The target was the integron-associated effector binding protein domain-containing protein from Bacteria candidate phyla, possibly a single domain of it.

Target sequence: MKNIISGLFVRTTNENNKASEDLGNLWGEFIQKDLKSEFGENIVSPLVYVVYTNYENDFKKGDYDVYLGFKVKEKTSDFPSIFVEEEKFQIFEFDYNSVEDIAEAWKKIWAMTDLPRKYSFDLEEYDFENKKFKIYISLK

Starting nanobody, numbered sequentially along the chain: EVQLVESGGGLVQAGESLRLSCAASGSTSSDDIWGWYRQPPGKQREGVAAITPGGNTHYAESVKGRFAISKANAKNTVYLQMNSLRPEDTAVYYCKVLSFPAEYWGQGTQVTVSS

Predicted complex (target, then binder):
């Protein structure tokens, strides 16, 4: 998958529950800003992406970057952007009805001790129209 | 399923205040994020304010210090207090709730501010 994701940015960590607060704020800003209208014809699809990248270490320790936004045709200087390179991904599809199910999905992935995670790019892909989401995990 | 109904719109004079309400029917979650949007005549819809589950608020620059979003959890209702209204605040105001993975919109309520 060769894609430009443009939107909002935060650098955070799972340590001391910092990510819970920072990601909540990021989604609040996303809702307030109405980026779909802002990007207009530059948006490739209505799917919303969360991109995790630039990990210092792994999911337990260290800082990482988070982008929240849309796949766009071309980068602009007005918004943070990340180029997601072609990766070998394992894709997880989960049924869910609430935010708790998203957290449970990540707990299941974290419990997979044999999963050879690369920690280059990991993505959440949200299809709000069809009420579905996927998690993409980069593999070595 | 969630249905959202906005109320409290109307015609007011510049400098006056108005309070919009958005009531939800059906089940909502404490993890839901609520927002207010507006569409001025002949313009694209724009985001006005949002409130997160933790109570953090976010505002468009054009309304900071004049508008306040708040939530009454016991009533499944979100409010937009609009103070010091200006003619450029004239718009149809929409409520939205993001209840992952779904989003729901209200039908809109008209606010007209005369000079």
């Amino acid at each position: 998958m060769k894609n430009i994701i443009s939107g909002l940015f935060v650098r955070t960590t799972n340590e001391n529950n910092k990510a819970s607060e920072d990601l909540g704020n990021l989604w609040g800003e996303f809702i307030q800003k109405d980026l779909k209208s802002e990007f207009g014809e530059n948006i490739v699809s209505p799917l919303v992406y969360v991109v995790y990248t630039n990990y210092e270490n792994d999911f337990k320790k260290g800082d990482y970057d988070v982008y929240l936004g849309f796949k766009v045709k071309e980068k602009t200087s007005d918004f943070p952007s990340i180029f997601v390179e072609e990766e070998k991904f394992q894709i997880f599809e989960f049924d869910y009805n609430s935010v708790e199910d998203i957290a449970e999905a990540w707990k299941k992935i974290w419990a997979m001790t044999d999963l050879p995670r690369k920690y280059s790019f990991d993505l959440e892909e949200y299809d709000f129209e069809n009420k579905k989401f996927k998690i993409y995990i980069s593999l070595k | 399923e969630v249905q959202l109904v906005e109320s409290g719109g109307g015609l007011v004079q510049a400098g006056e205040s108005l309070r919009l309400s958005c009531a939800a029917s059906g089940s909502t979650s404490s993890d839901d994020i609520w927002g207010w949007y507006r569409q001025p005549p002949g313009k694209q819809r724009e985001g006005v304010a949002a409130i997160t589950p933790g109570g953090n608020t976010h505002y468009a620059e054009s309304v900071k210090g004049r508008f306040a979003i708040s939530k009454a959890n016991a009533k499944n209702t979100v409010y937009l207090q609009m103070n010091s209204l200006r003619p450029e605040d004239t718009a149809v105001y929409y409520c939205k709730v993001l209840s992952f993975p779904a989003e729901y919109w209200g039908q809109g309520t008209q606010v007209t501010v005369s000079s």

All structures and binding changes described here were computed predictions, and none was measured.

## Candidate 1: Tyr59Gln and Pro101Leu

With Tyr59Gln in CDR2 and Pro101Leu in CDR3, the nanobody was far less likely to bind, by the model, than the starting design, which remained the reference. Tyr59 had only grazed the target's Gln32, whereas Pro101 had packed against its Tyr96, Asn97 and Lys131. No reliable complex was predicted. The proline seemed the greater loss, though the replacements were not separated.

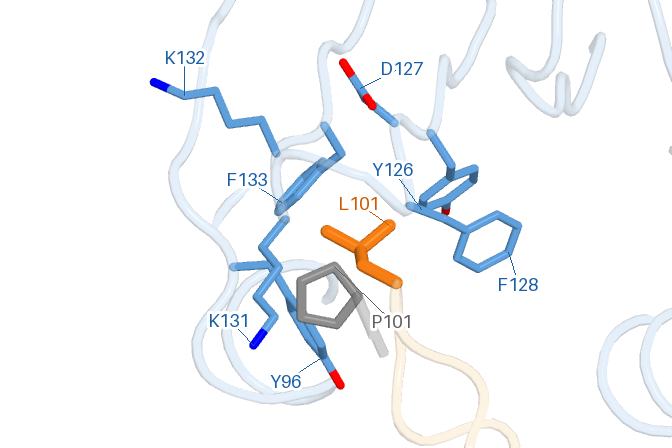
Pro101Leu near the target's Tyr96, Phe128 and Lys131, with the old side chain gray, the new one orange and target residues blue. Throughout, dashed lines are the polar contacts of just the one model drawn; the discussion ignores those that don't recur across predictions.

## Candidate 2: Ile33Trp

Ile33Trp in CDR1 made binding more likely in the model and became the reference. Isoleucine had rested on the target's Trp27 and Ile31. Tryptophan kept Trp27, gave up Ile31, and both packed on Gly24 and hydrogen-bonded to its backbone. Glycine leaves a helix backbone exposed, which probably suited a broad ring carrying an NH donor.

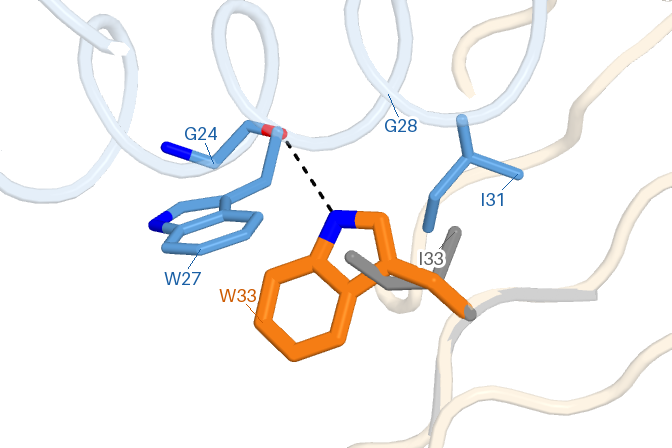
Ile33Trp beside the target's Gly24, Trp27, Gly28 and Ile31.

## Candidate 3: Trp34Leu and Gly54Arg

The model rated Trp34Leu in CDR1 with Gly54Arg in CDR2 much less likely to bind, and neither was kept. Trp34 had just brushed the target's Ile31, and Gly54 had no consistent partner. The candidate could not be placed with confidence, and those sparse contacts did not explain why.

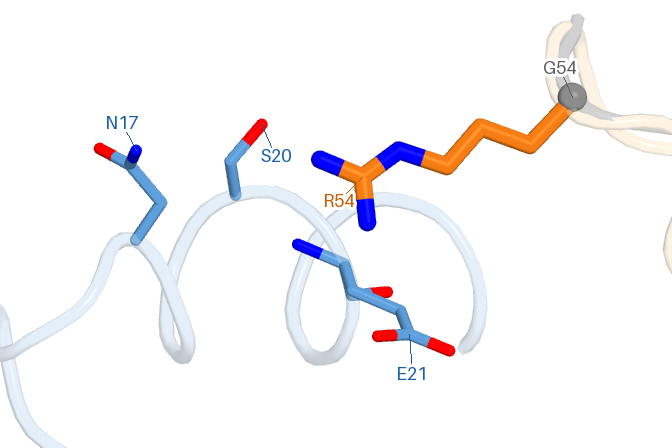
Gly54Arg, overlaid on the reference's pose, near the target's Asn17, Ser20 and Glu21.

## Candidate 4: Asp31Pro and Pro101Leu

Combining Asp31Pro in CDR1 with Pro101Leu left the nanobody far less likely to bind, by the model, so the reference stood. Asp31 had packed on the target's Val99, close to the like charge of its Glu100. Any relief from removing that repulsion went unseen, as no dependable binding arrangement emerged. Proline could have strained CDR1, while leucine could have loosened CDR3.

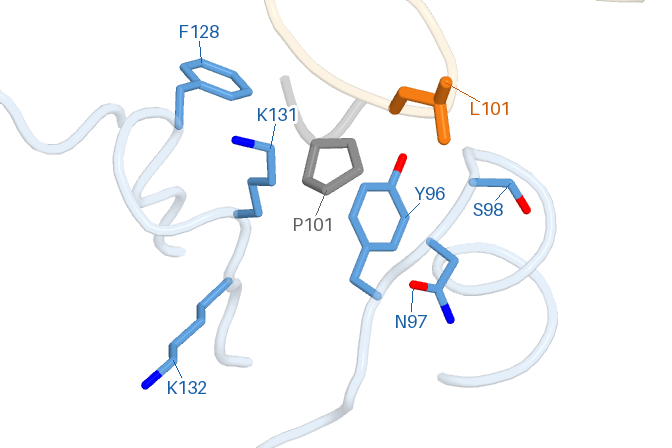
Pro101Leu, superimposed on the reference's pose, near the target's Tyr96, Asn97 and Lys131.

## Candidate 5: Trp34Leu, Gly54Arg and His58Phe

Trp34Leu, Gly54Arg and the CDR2 replacement His58Phe were together about as likely to bind as the reference, by the model, and were not adopted. Leu34 still skimmed the target's Ile31, while Arg54 formed a hydrogen bond to its Ser20 and a salt bridge with its Glu21. Phe58 covered the same target residues as histidine: Asn25, Gly28, Glu29 and Gln32. As the only difference from candidate 3, His58Phe appeared to offset the other two replacements.

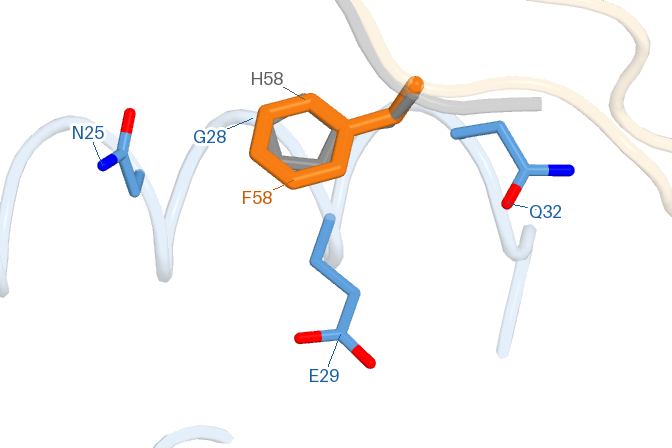
His58Phe against the target's Asn25, Gly28, Glu29 and Gln32.

## Candidate 6: Asp32Asn, Trp34Leu and His58Phe

Asp32Asn in CDR1, with Trp34Leu and His58Phe, raised the modelled likelihood of binding, and all three entered the reference. Binder position 32 had no lasting contact before or after, and positions 34 and 58 kept their partners. Elsewhere, the binder's Trp33 reached the target's Val99, and its Glu103 met the target's Phe128. Phenylalanine may have lain better than the more polar histidine on the helix around Gly28, but its share of the gain was not isolated.

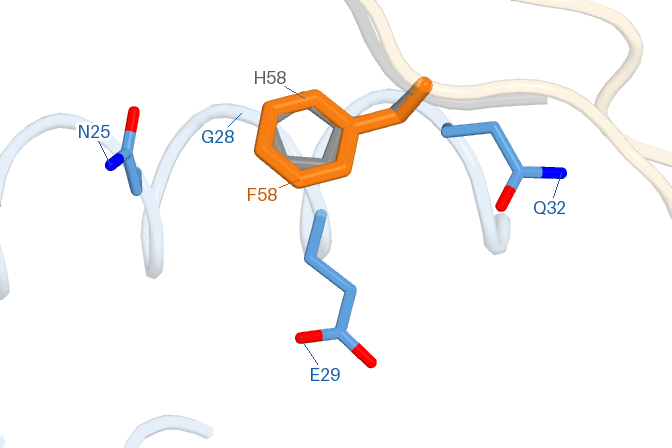
His58Phe with the target's Asn25, Gly28, Glu29 and Gln32.

## Candidate 7: Trp33Ile

The reversion Trp33Ile was far less likely to bind, by the model, and was dropped. Isoleucine returned to the target's Trp27 and Ile31, forfeiting the Gly24 hydrogen bond and the packing on Gly24 and Val99. The binder's Gly47 also lost its backbone hydrogen bond to the target's Gln32, and its Phe100 left the target's Tyr96. These distant losses suggested that tryptophan helped seat the whole nanobody.

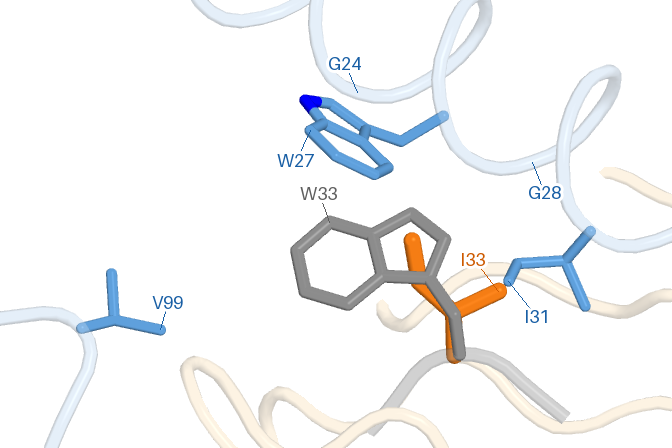
Trp33Ile among the target's Gly24, Trp27, Ile31 and Val99.

## Candidate 8: Leu34Trp and Ala102Ser

Leu34Trp with Ala102Ser in CDR3 gave a nanobody that the model found more likely to bind, and it became the reference. The restored Trp34 touched the target's Ile31 as lightly as leucine had. Ala102 had packed on the target's Lys131, whereas serine only grazed Lys131 and Phe128. The contacts did not account for the gain, and neither replacement could be credited alone.

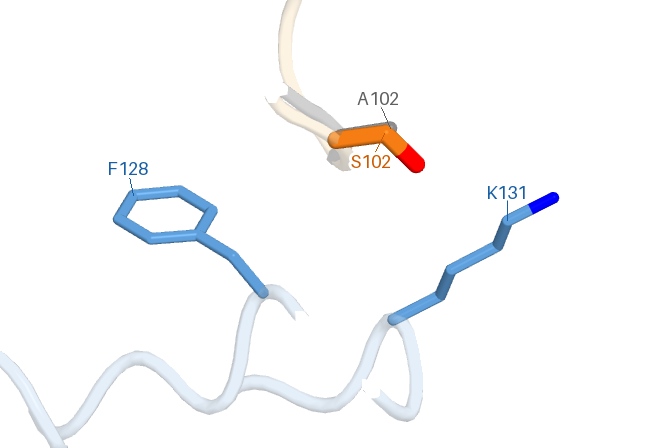
Ala102Ser next to the target's Phe128 and Lys131.

## Candidate 9: Ala50Pro and Ser102Asp

Binding was much less likely, by the model, with Ala50Pro in CDR2 and Ser102Asp, and both were discarded. Ala50 had sat against the target's Ile31 and Gln32. Aspartate might have paired with the target's Lys131, which Ser102 had brushed, but the model found no convincing complex. Proline lacks a backbone NH and may have disturbed the binder strand beneath this contact.

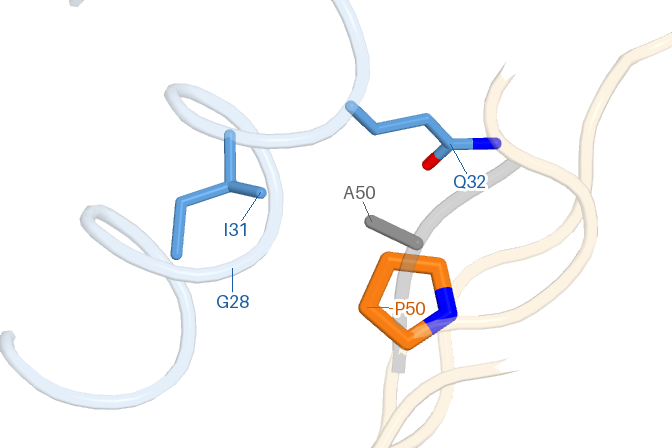
Ala50Pro facing the target's Gly28, Ile31 and Gln32.

## Candidate 10: Trp34Tyr and Phe58Ile

Trp34Tyr with Phe58Ile was less likely to bind, by the model, leaving the reference unchanged. Tyr34 retained the faint contact with the target's Ile31. Ile58 held the target's Gly28 and Gln32 but lost Asn25 and Glu29, suggesting that a branched side chain covered this helix less well than a flat ring. The binder's Asp31 also moved near the target's similarly charged Glu100.

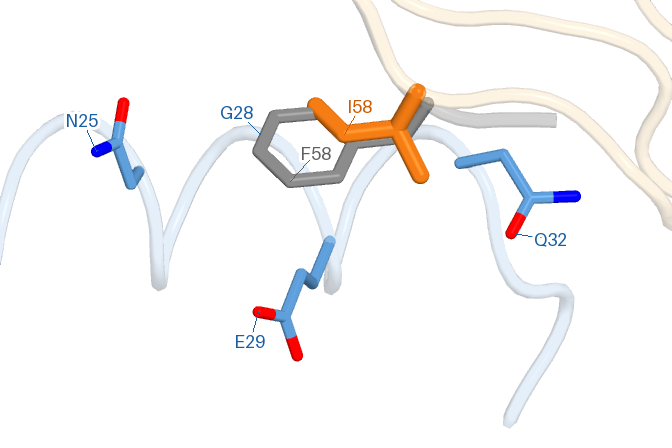
Phe58Ile beside the target's Asn25, Gly28, Glu29 and Gln32.

## Candidate 11: Thr52Gln, Tyr59Asn and Pro101Leu

The model judged Thr52Gln and Tyr59Asn in CDR2, together with Pro101Leu, far less likely to bind, and none was retained. Thr52 had lightly touched the target's Gly24, Asn25 and Gly28, and Tyr59 its Gln32. The candidate's placement was uncertain, as with every other one carrying Leu101. That pattern cast suspicion on losing the proline, although Pro101Leu never appeared alone.

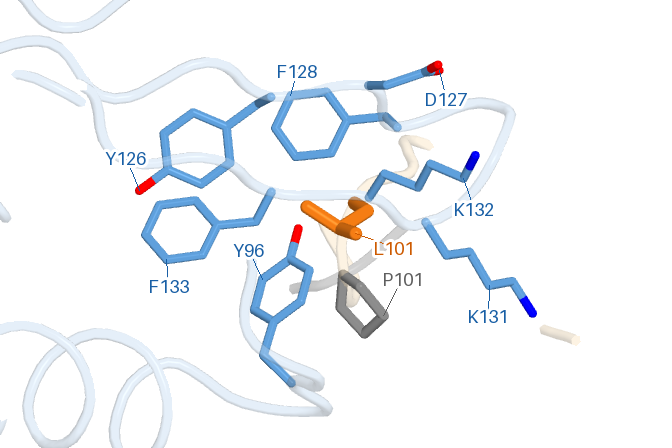
Pro101Leu, laid onto the reference's pose, near the target's Tyr96, Phe128 and Lys131.

## Candidate 12: Leu98Phe

Leu98Phe in CDR3 sharply lowered the modelled likelihood of binding and was set aside. Leucine had fitted against the target's Trp27, Ile31 and Phe128, but phenylalanine kept only Ile31. The binder's Gln44 lost its hydrogen bond to the backbone of the target's Ser37, and its Glu103 left Phe128. Binder Asp31 again approached target Glu100. The rigid ring was probably too bulky for this hydrophobic niche.

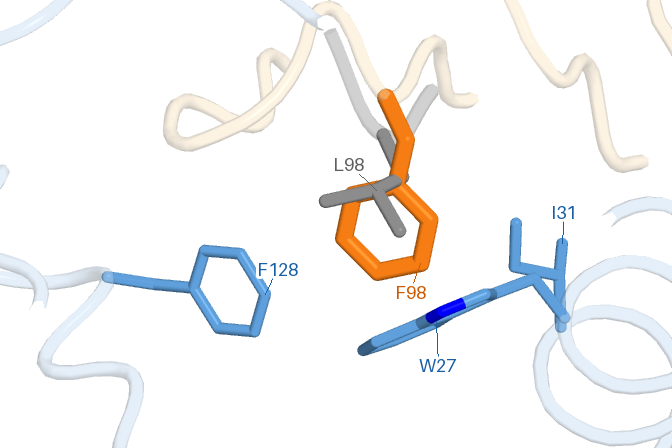
Leu98Phe among the target's Trp27, Ile31 and Phe128.

## Candidate 13: Phe100Leu, Pro101Glu and Ser102Arg

Phe100Leu, Pro101Glu and Ser102Arg, all in CDR3, made the nanobody far less likely to bind, by the model, so the reference held. Phe100 had nestled among the target's Trp27, Tyr96, Ser98, Val99, Ile102, Tyr126 and Phe128. No trustworthy complex was obtained. Shrinking that anchor, losing the proline's packing and putting arginine near the target's Lys131 could each have contributed.

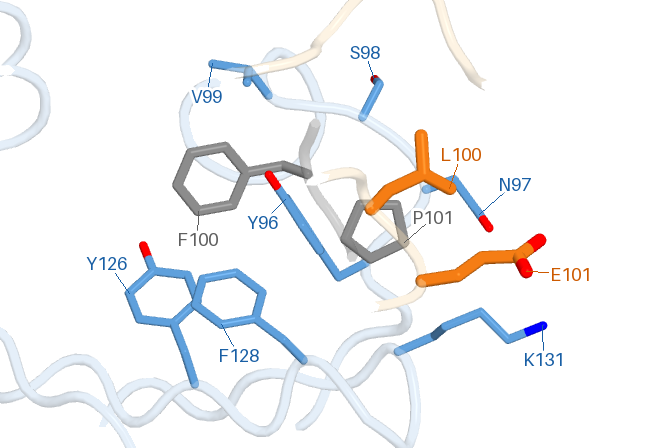
Phe100Leu and Pro101Glu near the target's Tyr96, Val99, Tyr126, Phe128 and Lys131.

## Candidate 14: Trp33Ile and Phe100Leu

With Trp33Ile and Phe100Leu, binding was less likely in the model, and neither went forward. Ile33 again traded the target's Gly24 and Val99 for Ile31. Leu100 kept the target's Trp27, Tyr126 and Phe128 but lost Tyr96, Ser98, Val99 and Ile102. The binder's Pro101 gained the target's Tyr126, while its Gln44 lost the hydrogen bond to Ser37. The decline was milder than for Trp33Ile alone, but the references differed, so leucine's own effect stayed unclear.

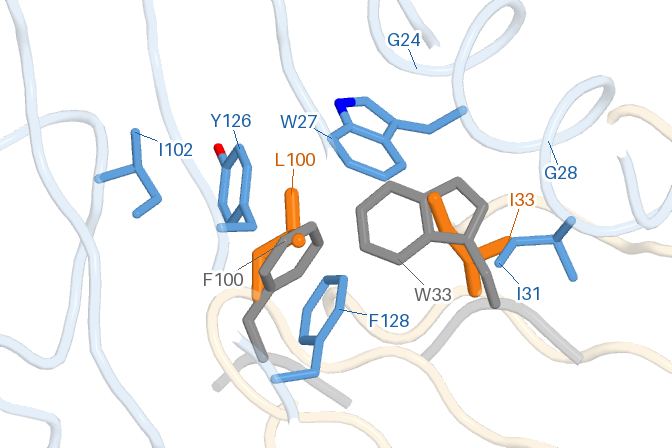
Phe100Leu and Trp33Ile with the target's Gly24, Trp27, Ile31, Tyr126 and Phe128.

## Candidate 15: Thr52Trp and Leu98Tyr

Thr52Trp paired with Leu98Tyr was much less likely to bind, by the model, and was not taken further. Both put large rings where smaller side chains had met the target, Thr52 near Gly24, Asn25 and Gly28, and Leu98 against Trp27, Ile31 and Phe128. The model could not settle on a complex. Crowding at binder position 98 would agree with Leu98Phe, though Trp52 may also have interfered.

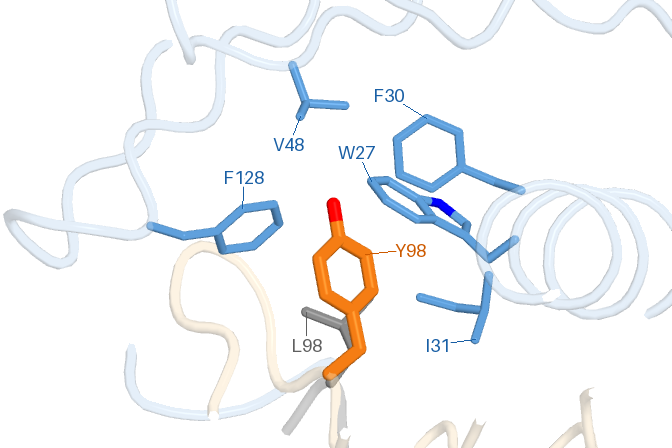
Leu98Tyr, overlaid on the reference's pose, near the target's Trp27, Phe30, Ile31 and Phe128.

## Candidate 16: Pro101Gly

On its own, Pro101Gly left the nanobody far less likely to bind, by the model, and proline was retained. Packing on the target's Tyr96, Asn97 and Lys131 gave way to glancing contact with Tyr96 and Phe128. The binder's neighbouring Phe100 also lost the target's Tyr126. Proline therefore seemed to supply both a packing surface and loop rigidity, consistent with the leucine and glutamate candidates.

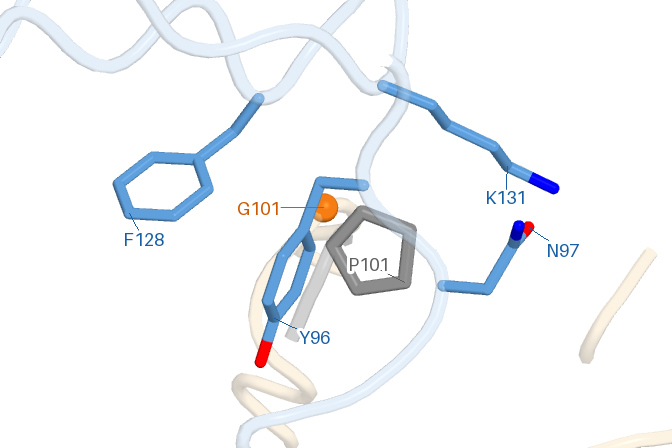
Pro101Gly near the target's Tyr96, Asn97, Phe128 and Lys131.

## Candidate 17: Tyr59Leu

Tyr59Leu was about as likely to bind as the reference, by the model, and was not carried forward. Both side chains merely brushed the target's Gln32. This tolerance suggested that Pro101Leu had mattered more than the position 59 replacements in candidates 1 and 11.

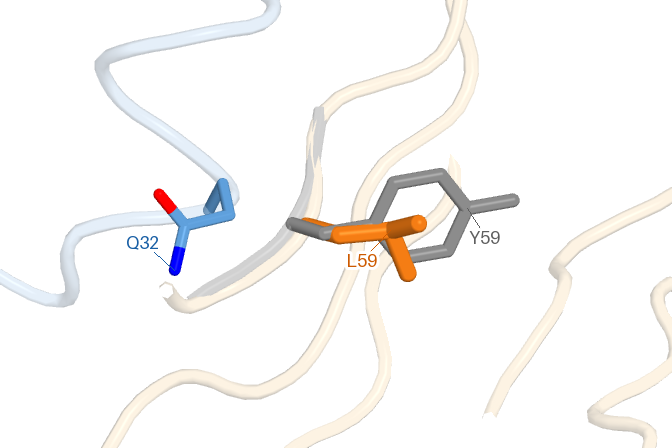
Tyr59Leu beside the target's Gln32.

## The final design

Candidate 8 was the best overall, differing from the start by Asp32Asn, Ile33Trp, His58Phe and Ala102Ser. By the model, it was far more likely to bind than the starting nanobody, and its interface was predicted with confidence.

Final sequence: EVQLVESGGGLVQAGESLRLSCAASGSTSSDNWWGWYRQPPGKQREGVAAITPGGNTFYAESVKGRFAISKANAKNTVYLQMNSLRPEDTAVYYCKVLSFPSEYWGQGTQVTVSS

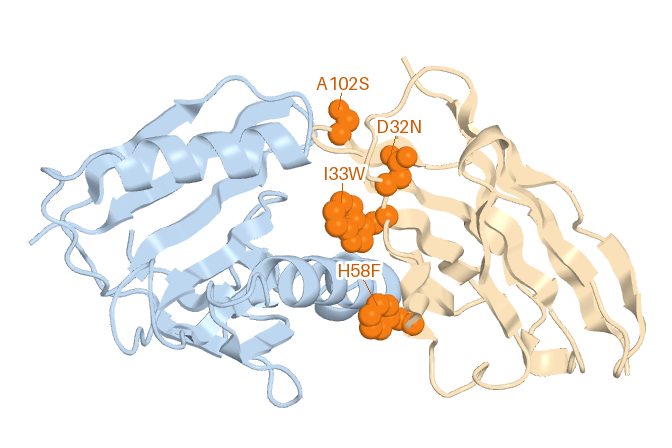
The final complex, with the target pale blue, the binder pale orange and side chains that differ from the start as orange spheres.

## What the predictions favored

The predictions favored flat rings along the target helix running from Gly24 to Gln32. Tryptophan at binder position 33 had the clearest support, combining packing with a hydrogen bond to the Gly24 backbone. Phenylalanine at binder position 58 covered the target's Asn25, Gly28, Glu29 and Gln32, with the binder's small Ala50 alongside.

In CDR3, they favored leucine at 98 against the target's Trp27, Ile31 and Phe128, and proline at 101 against its Tyr96, Asn97 and Lys131. Phenylalanine at 100 filled the largely hydrophobic site between, though it was never replaced alone. Polar contacts from the binder's Tyr37, Gln44, Arg45 and Asn56 to the target's Ile31 backbone, Ser37 backbone, Asp34 and Asn25, respectively, completed the interface but went untested.

The predictions argued against aromatic bulk at binder position 98, isoleucine at 33 and replacing Pro101. Proline at 31 or 50, larger residues at 52, isoleucine at 58 and charge at 102 also fared poorly, but only in combinations. Binder position 59 tolerated leucine, and the separate value of Asn32 and Ser102 remained unresolved.